Designing a minibinder for a YgjP-like metallopeptidase

The target, a YgjP-like metallopeptidase domain-containing protein from Metamycoplasma equirhinis: MRKIDEVQYYTYDDKEYKVNVIFKDNLHTYFKEINGEFFLYTNIFNYKNESIKNFVLASISKFLSLKPRKEKPLLDINWKENIFFLFGRKTYFTLFEKQIILYDSKSDLIIDKIKCSNAAFISKKLWEYLKTVLKKQFIEFVNHYMHIILEKQFSVSIKISKKKSAWATNYVTKKIITVSQFLIFYNPEYIKYVALHEVTHFIEQNHSSAFWNIVKNFCPNYKNIRKKLNNHIFE

The starting binder, 71 residues long: MNINGYEVTAEIGKVILDSGSPVYYVSVQIYDDDGEVIRDKVFALYNPDLFREELEDFVEYLLENDPDDWY

Predicted starting complex, target first:
Amino acid sequence: MRKIDEVQYYTYDDKEYKVNVIFKDNLHTYFKEINGEFFLYTNIFNYKNESIKNFVLASISKFLSLKPRKEKPLLDINWKENIFFLFGRKTYFTLFEKQIILYDSKSDLIIDKIKCSNAAFISKKLWEYLKTVLKKQFIEFVNHYMHIILEKQFSVSIKISKKKSAWATNYVTKKIITVSQFLIFYNPEYIKYVALHEVTHFIEQNHSSAFWNIVKNFCPNYKNIRKKLNNHIFE
Amino acid sequence: MNINGYEVTAEIGKVILDSGSPVYYVSVQIYDDDGEVIRDKVFALYNPDLFREELEDFVEYLLENDPDDWY
Repeated sequence: MRKIDEVQYYTYDDKEYKVNVIFKDNLHTYFKEINGEFFLYTNIFNYKNESIKNFVLASISKFLSLKPRKEKPLLDINWKENIFFLFGRKTYFTLFEKQIILYDSKSDLIIDKIKCSNAAFISKKLWEYLKTVLKKQFIEFVNHYMHIILEKQFSVSIKISKKKSAWATNYVTKKIITVSQFLIFYNPEYIKYVALHEVTHFIEQNHSSAFWNIVKNFCPNYKNIRKKLNNHIFE
Repeated sequence: MNINGYEVTAEIGKVILDSGSPVYYVSVQIYDDDGEVIRDKVFALYNPDLFREELEDFVEYLLENDPDDWY
């Protein structure tokens, strides 16, 4: 996912909408919506043009009228029933004796225990745990693919973010890969594919045929995994 | 329609400014070989008389230069 250059708010039908602005050095101005977030891709000259506001408003109107029937919501923690998916496995949790206890929903066996002094901190403590577990797993996959794909080895920083618009972003020049915290809900095979995808960007910045040939070589079923991730299918 | 080996659908829209000048836009969907949408964008159309040229250029640009869409 691209770095956000500016955040702007536009009023449409008496409601305010947040738009993430990304500056590109080409002639195109375009707009997209991903999981409830709006993105404007443009150049500085087009951005300052008087017509940009009307273009943005028309784009928001179009996506509000079209998208509800084609998108599934992102997987998230169900705080009403205390359930979520941990690496694709249905998991429930309770607070008992200053611990969040995670159970596998099929077996009722304890997966792990998380220190939590009271109910007010459950969300914070559970997410801290989930981000830690995801980061550890993602680092292992990235290191694996860097070793077998890249001729030159180097350090890469992995950061977990709240982004909802992409599973990961490789800032190639900075050697930073940011990963959506929501990836924790998916089968490790899918997480492994995302790591492969991002490591491949160290060789091919764009999604060219050369890019996909590398991905296919290490993950022959990548098309099926892409379909599941894009439709929010965890297993 | 087919562009660069991909099935594409496109719909032109128009908004009239208070000045009376139009702003044109195109809603574009690009499909993979399984019939699923892999790109869904709205782009600013500068010259409606050159719709096909701008559409083809935009689709080609997205497939080569927008790495954040397909996972």

The binder's fourth strand pairs with a target strand, through backbone hydrogen bonds from binder Val42 and Ala44 to target Phe31 and Thr29. The binder's sheet also meets a target helix around Phe55, while its own helix covers target His28 and Tyr30. All structures and changes in binding described here are computer predictions, with no laboratory measurement behind them.

Each variant is compared with the template, the best design so far. Changes are always to the binder.

What does Asp34→Leu do in a binder loop, where the aspartate only grazes target Lys227?

Result: The modelled interaction is about the same, and the template stays. Leucine also just brushes Lys227, so neither side chain seems to contribute much.

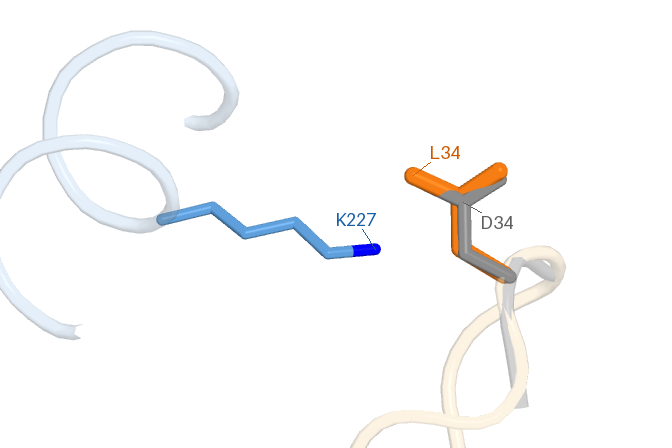
Asp34→Leu near target Lys227, with the old binder laid onto the new pose, the old side chain gray, the new one orange and the target's residues blue. In every panel, a dashed line is a polar contact in that particular model; the text goes by what most predictions agree on, which may be fewer bonds.

Binder Lys41, on the fourth strand, lies against target Tyr30 and Lys32, close to the latter's positive charge. What follows from Lys41→Tyr?

Result: The modelled interaction gets much stronger, and this variant becomes the template. Tyrosine touches the same two residues. It probably helps by removing the repulsion between lysines while offering a broad ring to both neighbours.

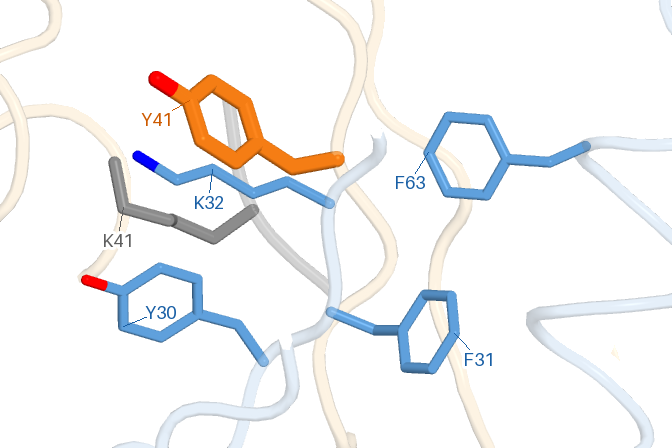
Lys41→Tyr with target Tyr30, Phe31, Lys32 and Phe63.

How do Glu36→Val and Phe43→Tyr fare together? The loop glutamate rests against target Lys70, and the fourth-strand phenylalanine against target Tyr30.

Result: The variant scores level with the template and is not kept. Valine scarcely reaches Lys70, while the new tyrosine preserves the contact with Tyr30, suggesting that an added hydroxyl is tolerated.

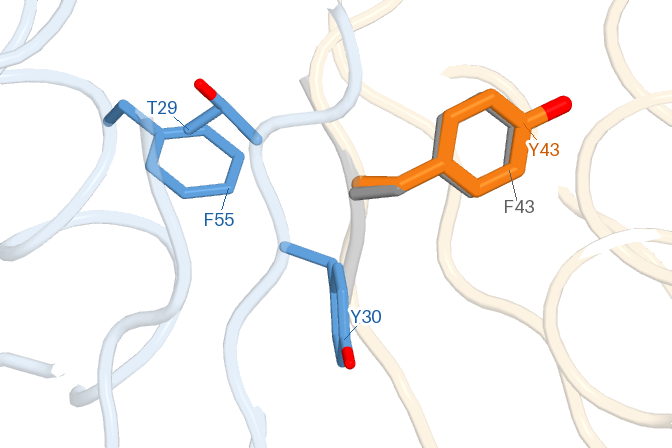
Phe43→Tyr with target Thr29, Tyr30 and Phe55.

What if that same phenylalanine beside target Tyr30 is changed alone, by Phe43→His?

Result: The modelled interface deteriorates sharply, so phenylalanine stays. Histidine still meets Tyr30 and adds a hydrogen bond to target His28. That bond may not repay the cost of burying a more polar ring.

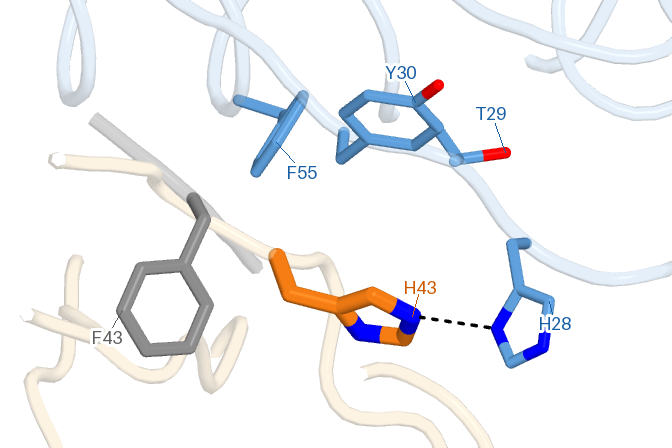
Phe43→His with target His28, Thr29, Tyr30 and Phe55.

Binder Val23, on the third strand, touches target Ser51, and Leu62 in the binder's helix touches target Tyr30. What is the effect of Val23→Leu with Leu62→Val?

Result: The modelled interface improves, and both changes enter the template. Leu23 reaches target Asn54 and Phe55 as well as Ser51, Val62 retains the Tyr30 contact, and binder Ser19 gains a hydrogen bond to target Glu50. Fuller coverage of the target helix is a plausible cause, though neither change is tested alone.

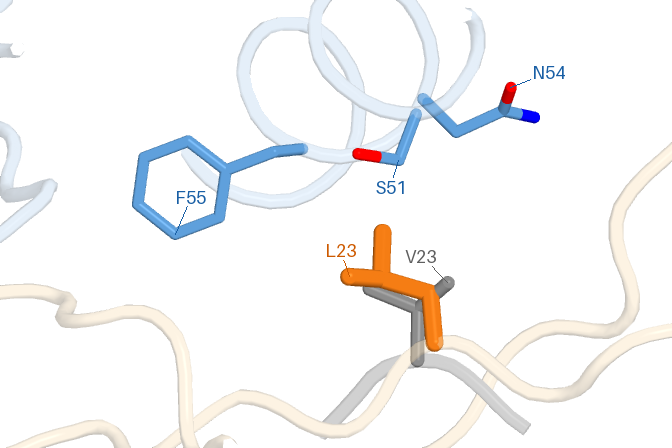
Val23→Leu with target Ser51, Asn54 and Phe55.

In the binder's tail, Trp70 lies against target His207 and Arg226. What does Trp70→Pro do?

Result: Predicted binding is essentially unchanged, and tryptophan stays. Proline gives up those side-chain contacts, but its backbone hydrogen bonds to Arg226. The large ring appears dispensable.

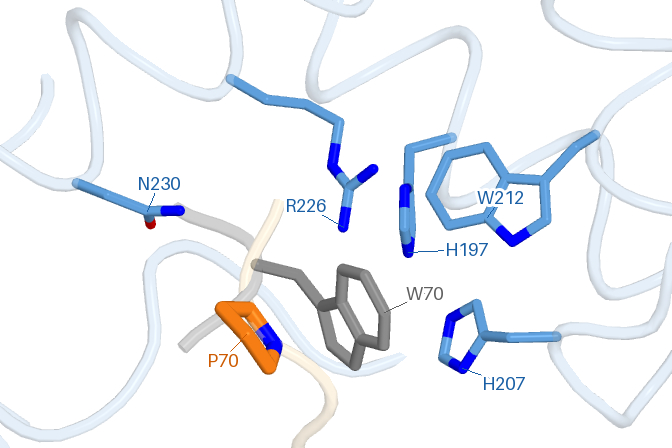
Trp70→Pro with target His207, Trp212 and Arg226.

Binder Glu36 now only skims target Lys70 and Lys72 from its loop. Does Glu36→Gln make a difference?

Result: The variant scores about level, leaving the template in place. Glutamine has no lasting target contact, and the lost charge seems to matter little.

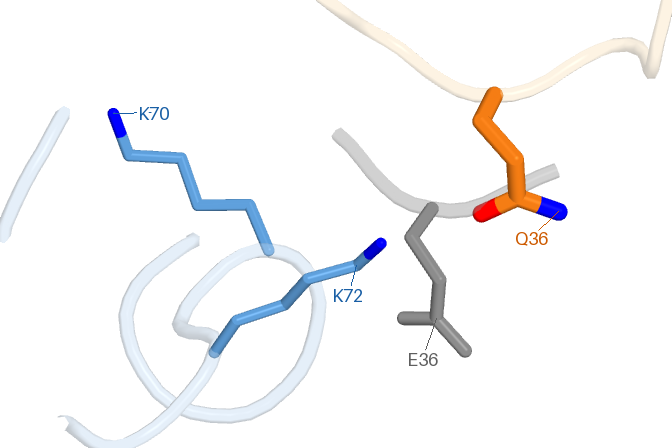
Glu36→Gln with target Lys70 and Lys72.

What happens with Phe43→Val and Ala44→Ile on the fourth strand? The phenylalanine touches target Tyr30, while the alanine pairs with the backbone of target Thr29 and contacts both Thr29 and Phe55.

Result: The pair is expected to help and is carried forward. These contacts all persist, and binder Asp57 settles against target His28. Both new residues are branched at the beta carbon, which suits a strand, and isoleucine may fill the space by Phe55 better. Their separate contributions are unknown.

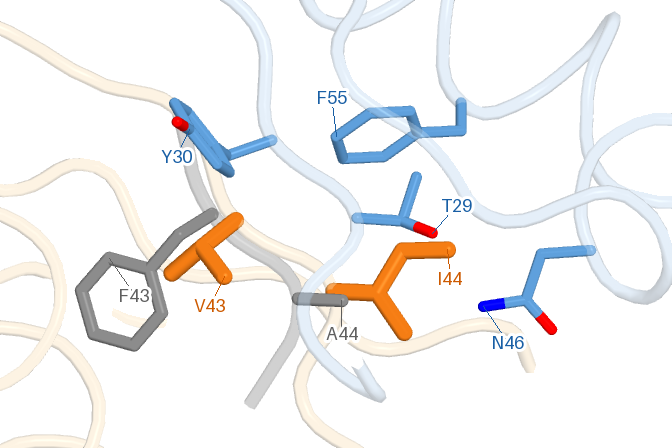
Phe43→Val and Ala44→Ile with target Thr29, Tyr30, Asn46 and Phe55.

Binder Leu17, on the second strand, meets target Ser51 and Asn54, and Phe58 in the binder's helix spans target His28 and Tyr30. How does Leu17→Pro with Phe58→Leu compare?

Result: The modelled interaction gets weaker, and the pair is dropped. Proline hardly reaches Asn54, Leu58 keeps only His28, and binder Asp57 loses its hold on that histidine. Reduced packing at either site could be responsible, as could proline's poor fit in a strand.

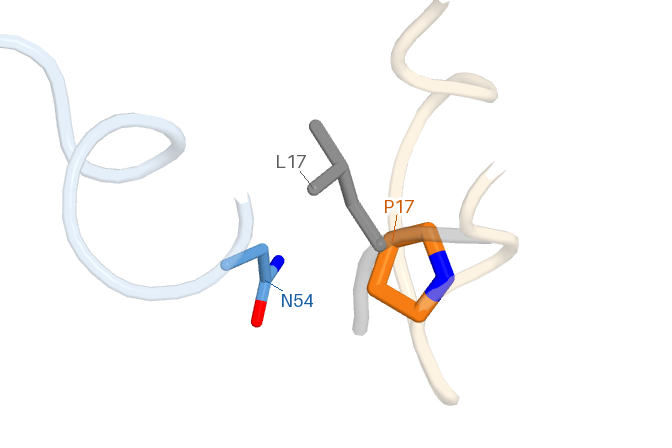
Leu17→Pro near target Asn54, with the old binder laid onto the new pose.

The binder's last residue, Tyr71, hydrogen bonds through its backbone to target Arg226 and Asn230. What comes of Tyr71→Asp?

Result: The modelled interface is no better or worse, so the template stands. Aspartate instead touches target His197 and hydrogen bonds to His207, suggesting that the tail has several comparable resting places.

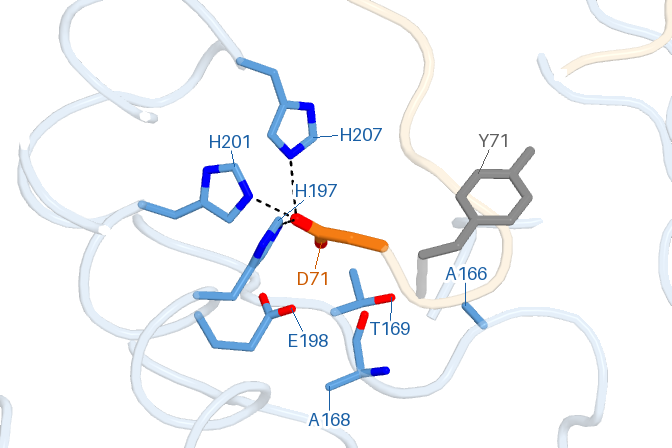
Tyr71→Asp with target His197, His201 and His207, the old binder laid onto the new pose.

In the current template, binder Trp70 contacts target Ile34, Ala166 and Trp167 and hydrogen bonds to the backbone of Ser165. What about Trp70→Tyr?

Result: Predicted binding holds steady, and the change is not adopted. Tyrosine lies against target Asn230 instead, another sign that this position's contacts may be interchangeable.

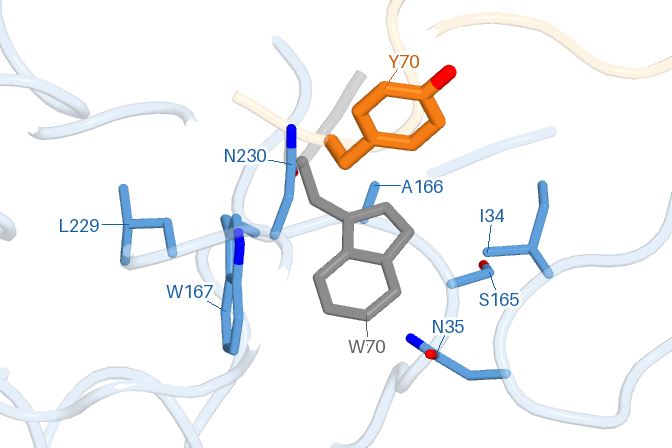
Trp70→Tyr with target Ile34, Ala166, Trp167 and Asn230.

What does Phe58→Ala do on its own, where the ring extends from the binder's helix to target His28 and Tyr30?

Result: The variant scores below the template and is set aside. Alanine only grazes His28 and misses Tyr30, and binder Tyr41 loses contact with target Lys32. Together with the earlier leucine variant, this suggests that a large ring is needed to span His28 and Tyr30.

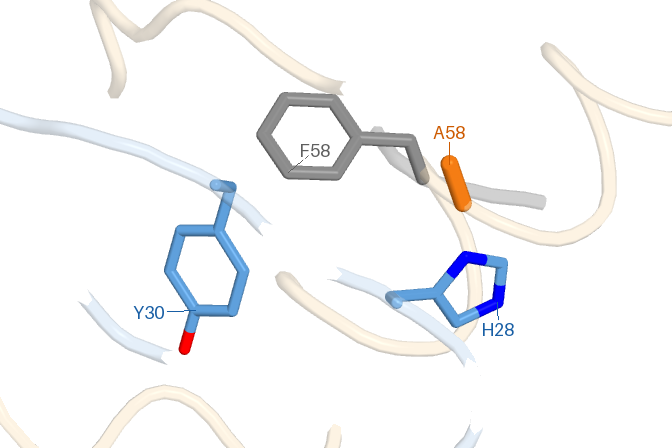
Phe58→Ala with target His28 and Tyr30.

Val62 in the binder's helix touches target Tyr30, and Asp68 in its tail forms a salt bridge with target Arg226. How do Val62→Tyr and Asp68→His fare?

Result: They are expected to hurt considerably, and neither is kept. Tyr62 contacts Tyr30 and hydrogen bonds to target Lys32, while His68 trades the salt bridge for contact with target Ile34 and Ala166. The binder shifts, and its Leu17 leaves the target helix. Crowding at position 62 or the lost charge could be the cause.

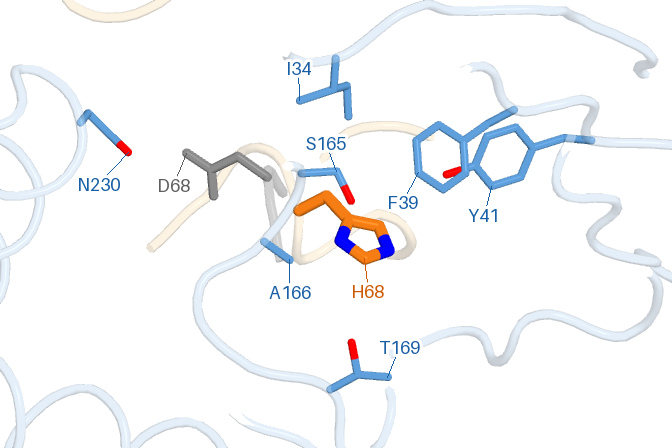
Asp68→His with target Ile34, Ser165 and Ala166.

What follows from Asp40→Ser with Tyr41→Met on the fourth strand? The aspartate touches target Phe63 and forms a salt bridge with Arg69, and the tyrosine lies against target Tyr30 and Lys32.

Result: The modelled interaction gets much weaker, so the template stays. Serine keeps only Phe63, methionine retains both of tyrosine's partners, and the binder shifts, with its Leu23 and Tyr25 losing contacts on the target helix. The missing salt bridge, the missing ring or both may account for this.

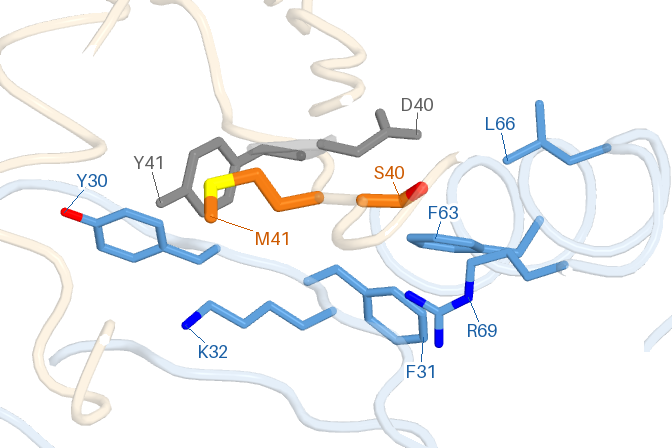
Asp40→Ser and Tyr41→Met with target Tyr30, Lys32, Phe63 and Arg69.

Binder Ile16, on the second strand, has no consistent target contact, whereas binder Tyr41 meets target Tyr30 and Lys32. What do Ile16→Lys and Tyr41→Asn do?

Result: The modelled interface deteriorates, and both are discarded. Lysine just brushes target Asn54, and asparagine makes only glancing contact with Tyr30, Lys32 and their neighbours. A short polar residue probably covers this patch poorly, though the lysine may share the blame.

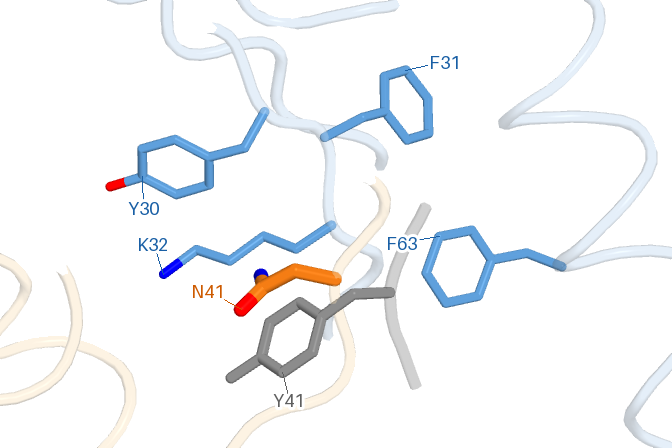
Tyr41→Asn with target Tyr30, Phe31, Lys32 and Phe63.

How does Val62→Tyr behave alongside Trp70→Met? The helix valine contacts target Tyr30, and the tail tryptophan sits by target Ile34 and Ser165 to Trp167.

Result: The variant scores far below the template and is dropped. Tyr62 touches target His28 and Tyr30 and hydrogen bonds to Asn26, while binder Tyr61 loses its contacts with Asn26 and His28. Methionine still meets target Ala166 and Trp167. Since other changes at position 70 are neutral and both Tyr62 variants fare badly, excess bulk at 62 is the likelier cause, although it is never isolated.

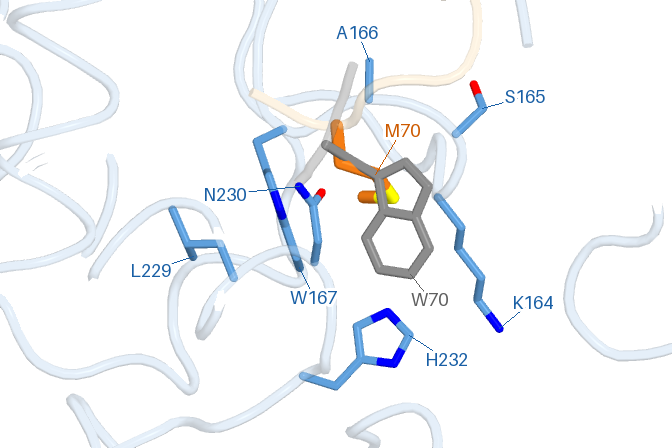
Trp70→Met with target Ser165, Ala166 and Trp167.

On the second strand, binder Val15 lightly touches target Asn54. What is the effect of Val15→Thr?

Result: The modelled interaction is much the same, and valine stays. The similarly shaped threonine makes the same faint contact, so its hydroxyl appears to add little.

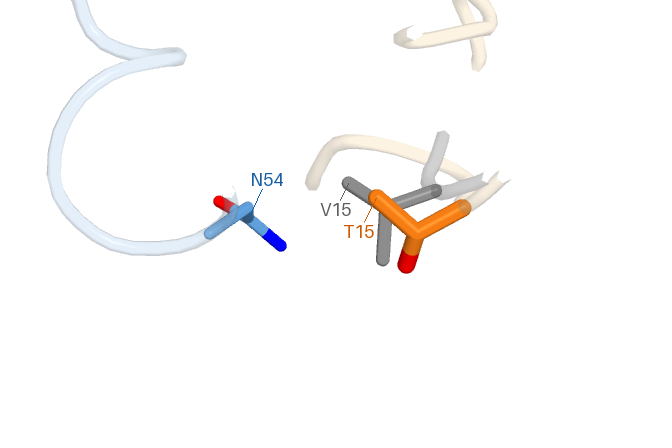
Val15→Thr with target Asn54.

The best design overall carries Val23→Leu, Lys41→Tyr, Phe43→Val, Ala44→Ile and Leu62→Val. It scores far above the start, and its interface is predicted with confidence.

Its sequence: MNINGYEVTAEIGKVILDSGSPLYYVSVQIYDDDGEVIRDYVVILYNPDLFREELEDFVEYVLENDPDDWY

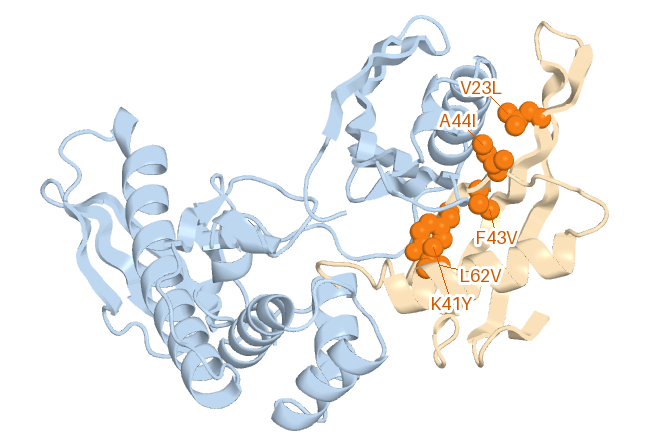
The whole final complex, with the target pale blue, the binder pale orange and side chains that differ from the start as orange spheres.

The predictions favor a binder that pairs its fourth strand with target Thr29 and Phe31 and covers the surfaces on either side. Around target His28, Tyr30 and Lys32, they favor aromatic rings at binder positions 41 and 58, with compact nonpolar residues accepted at 43 and 62. Tyrosine in place of lysine at 41 is the clearest single gain. Toward target Phe55 and its helix, the preferred design presents Leu17, Leu23, Tyr25, Val42 and Ile44, although these are either unchanged or tested only in pairs.

The predictions argue against a positive charge at binder position 41, histidine at 43 and a small residue at 58. Paired changes also caution against proline at 17, tyrosine at 62, and giving up Asp40 and Tyr41 together. The changes tried at binder positions 15, 34, 36, 70 and 71 show little effect of their own, so the modelled interface appears to depend mainly on close, largely nonpolar packing around target Tyr30 and Phe55.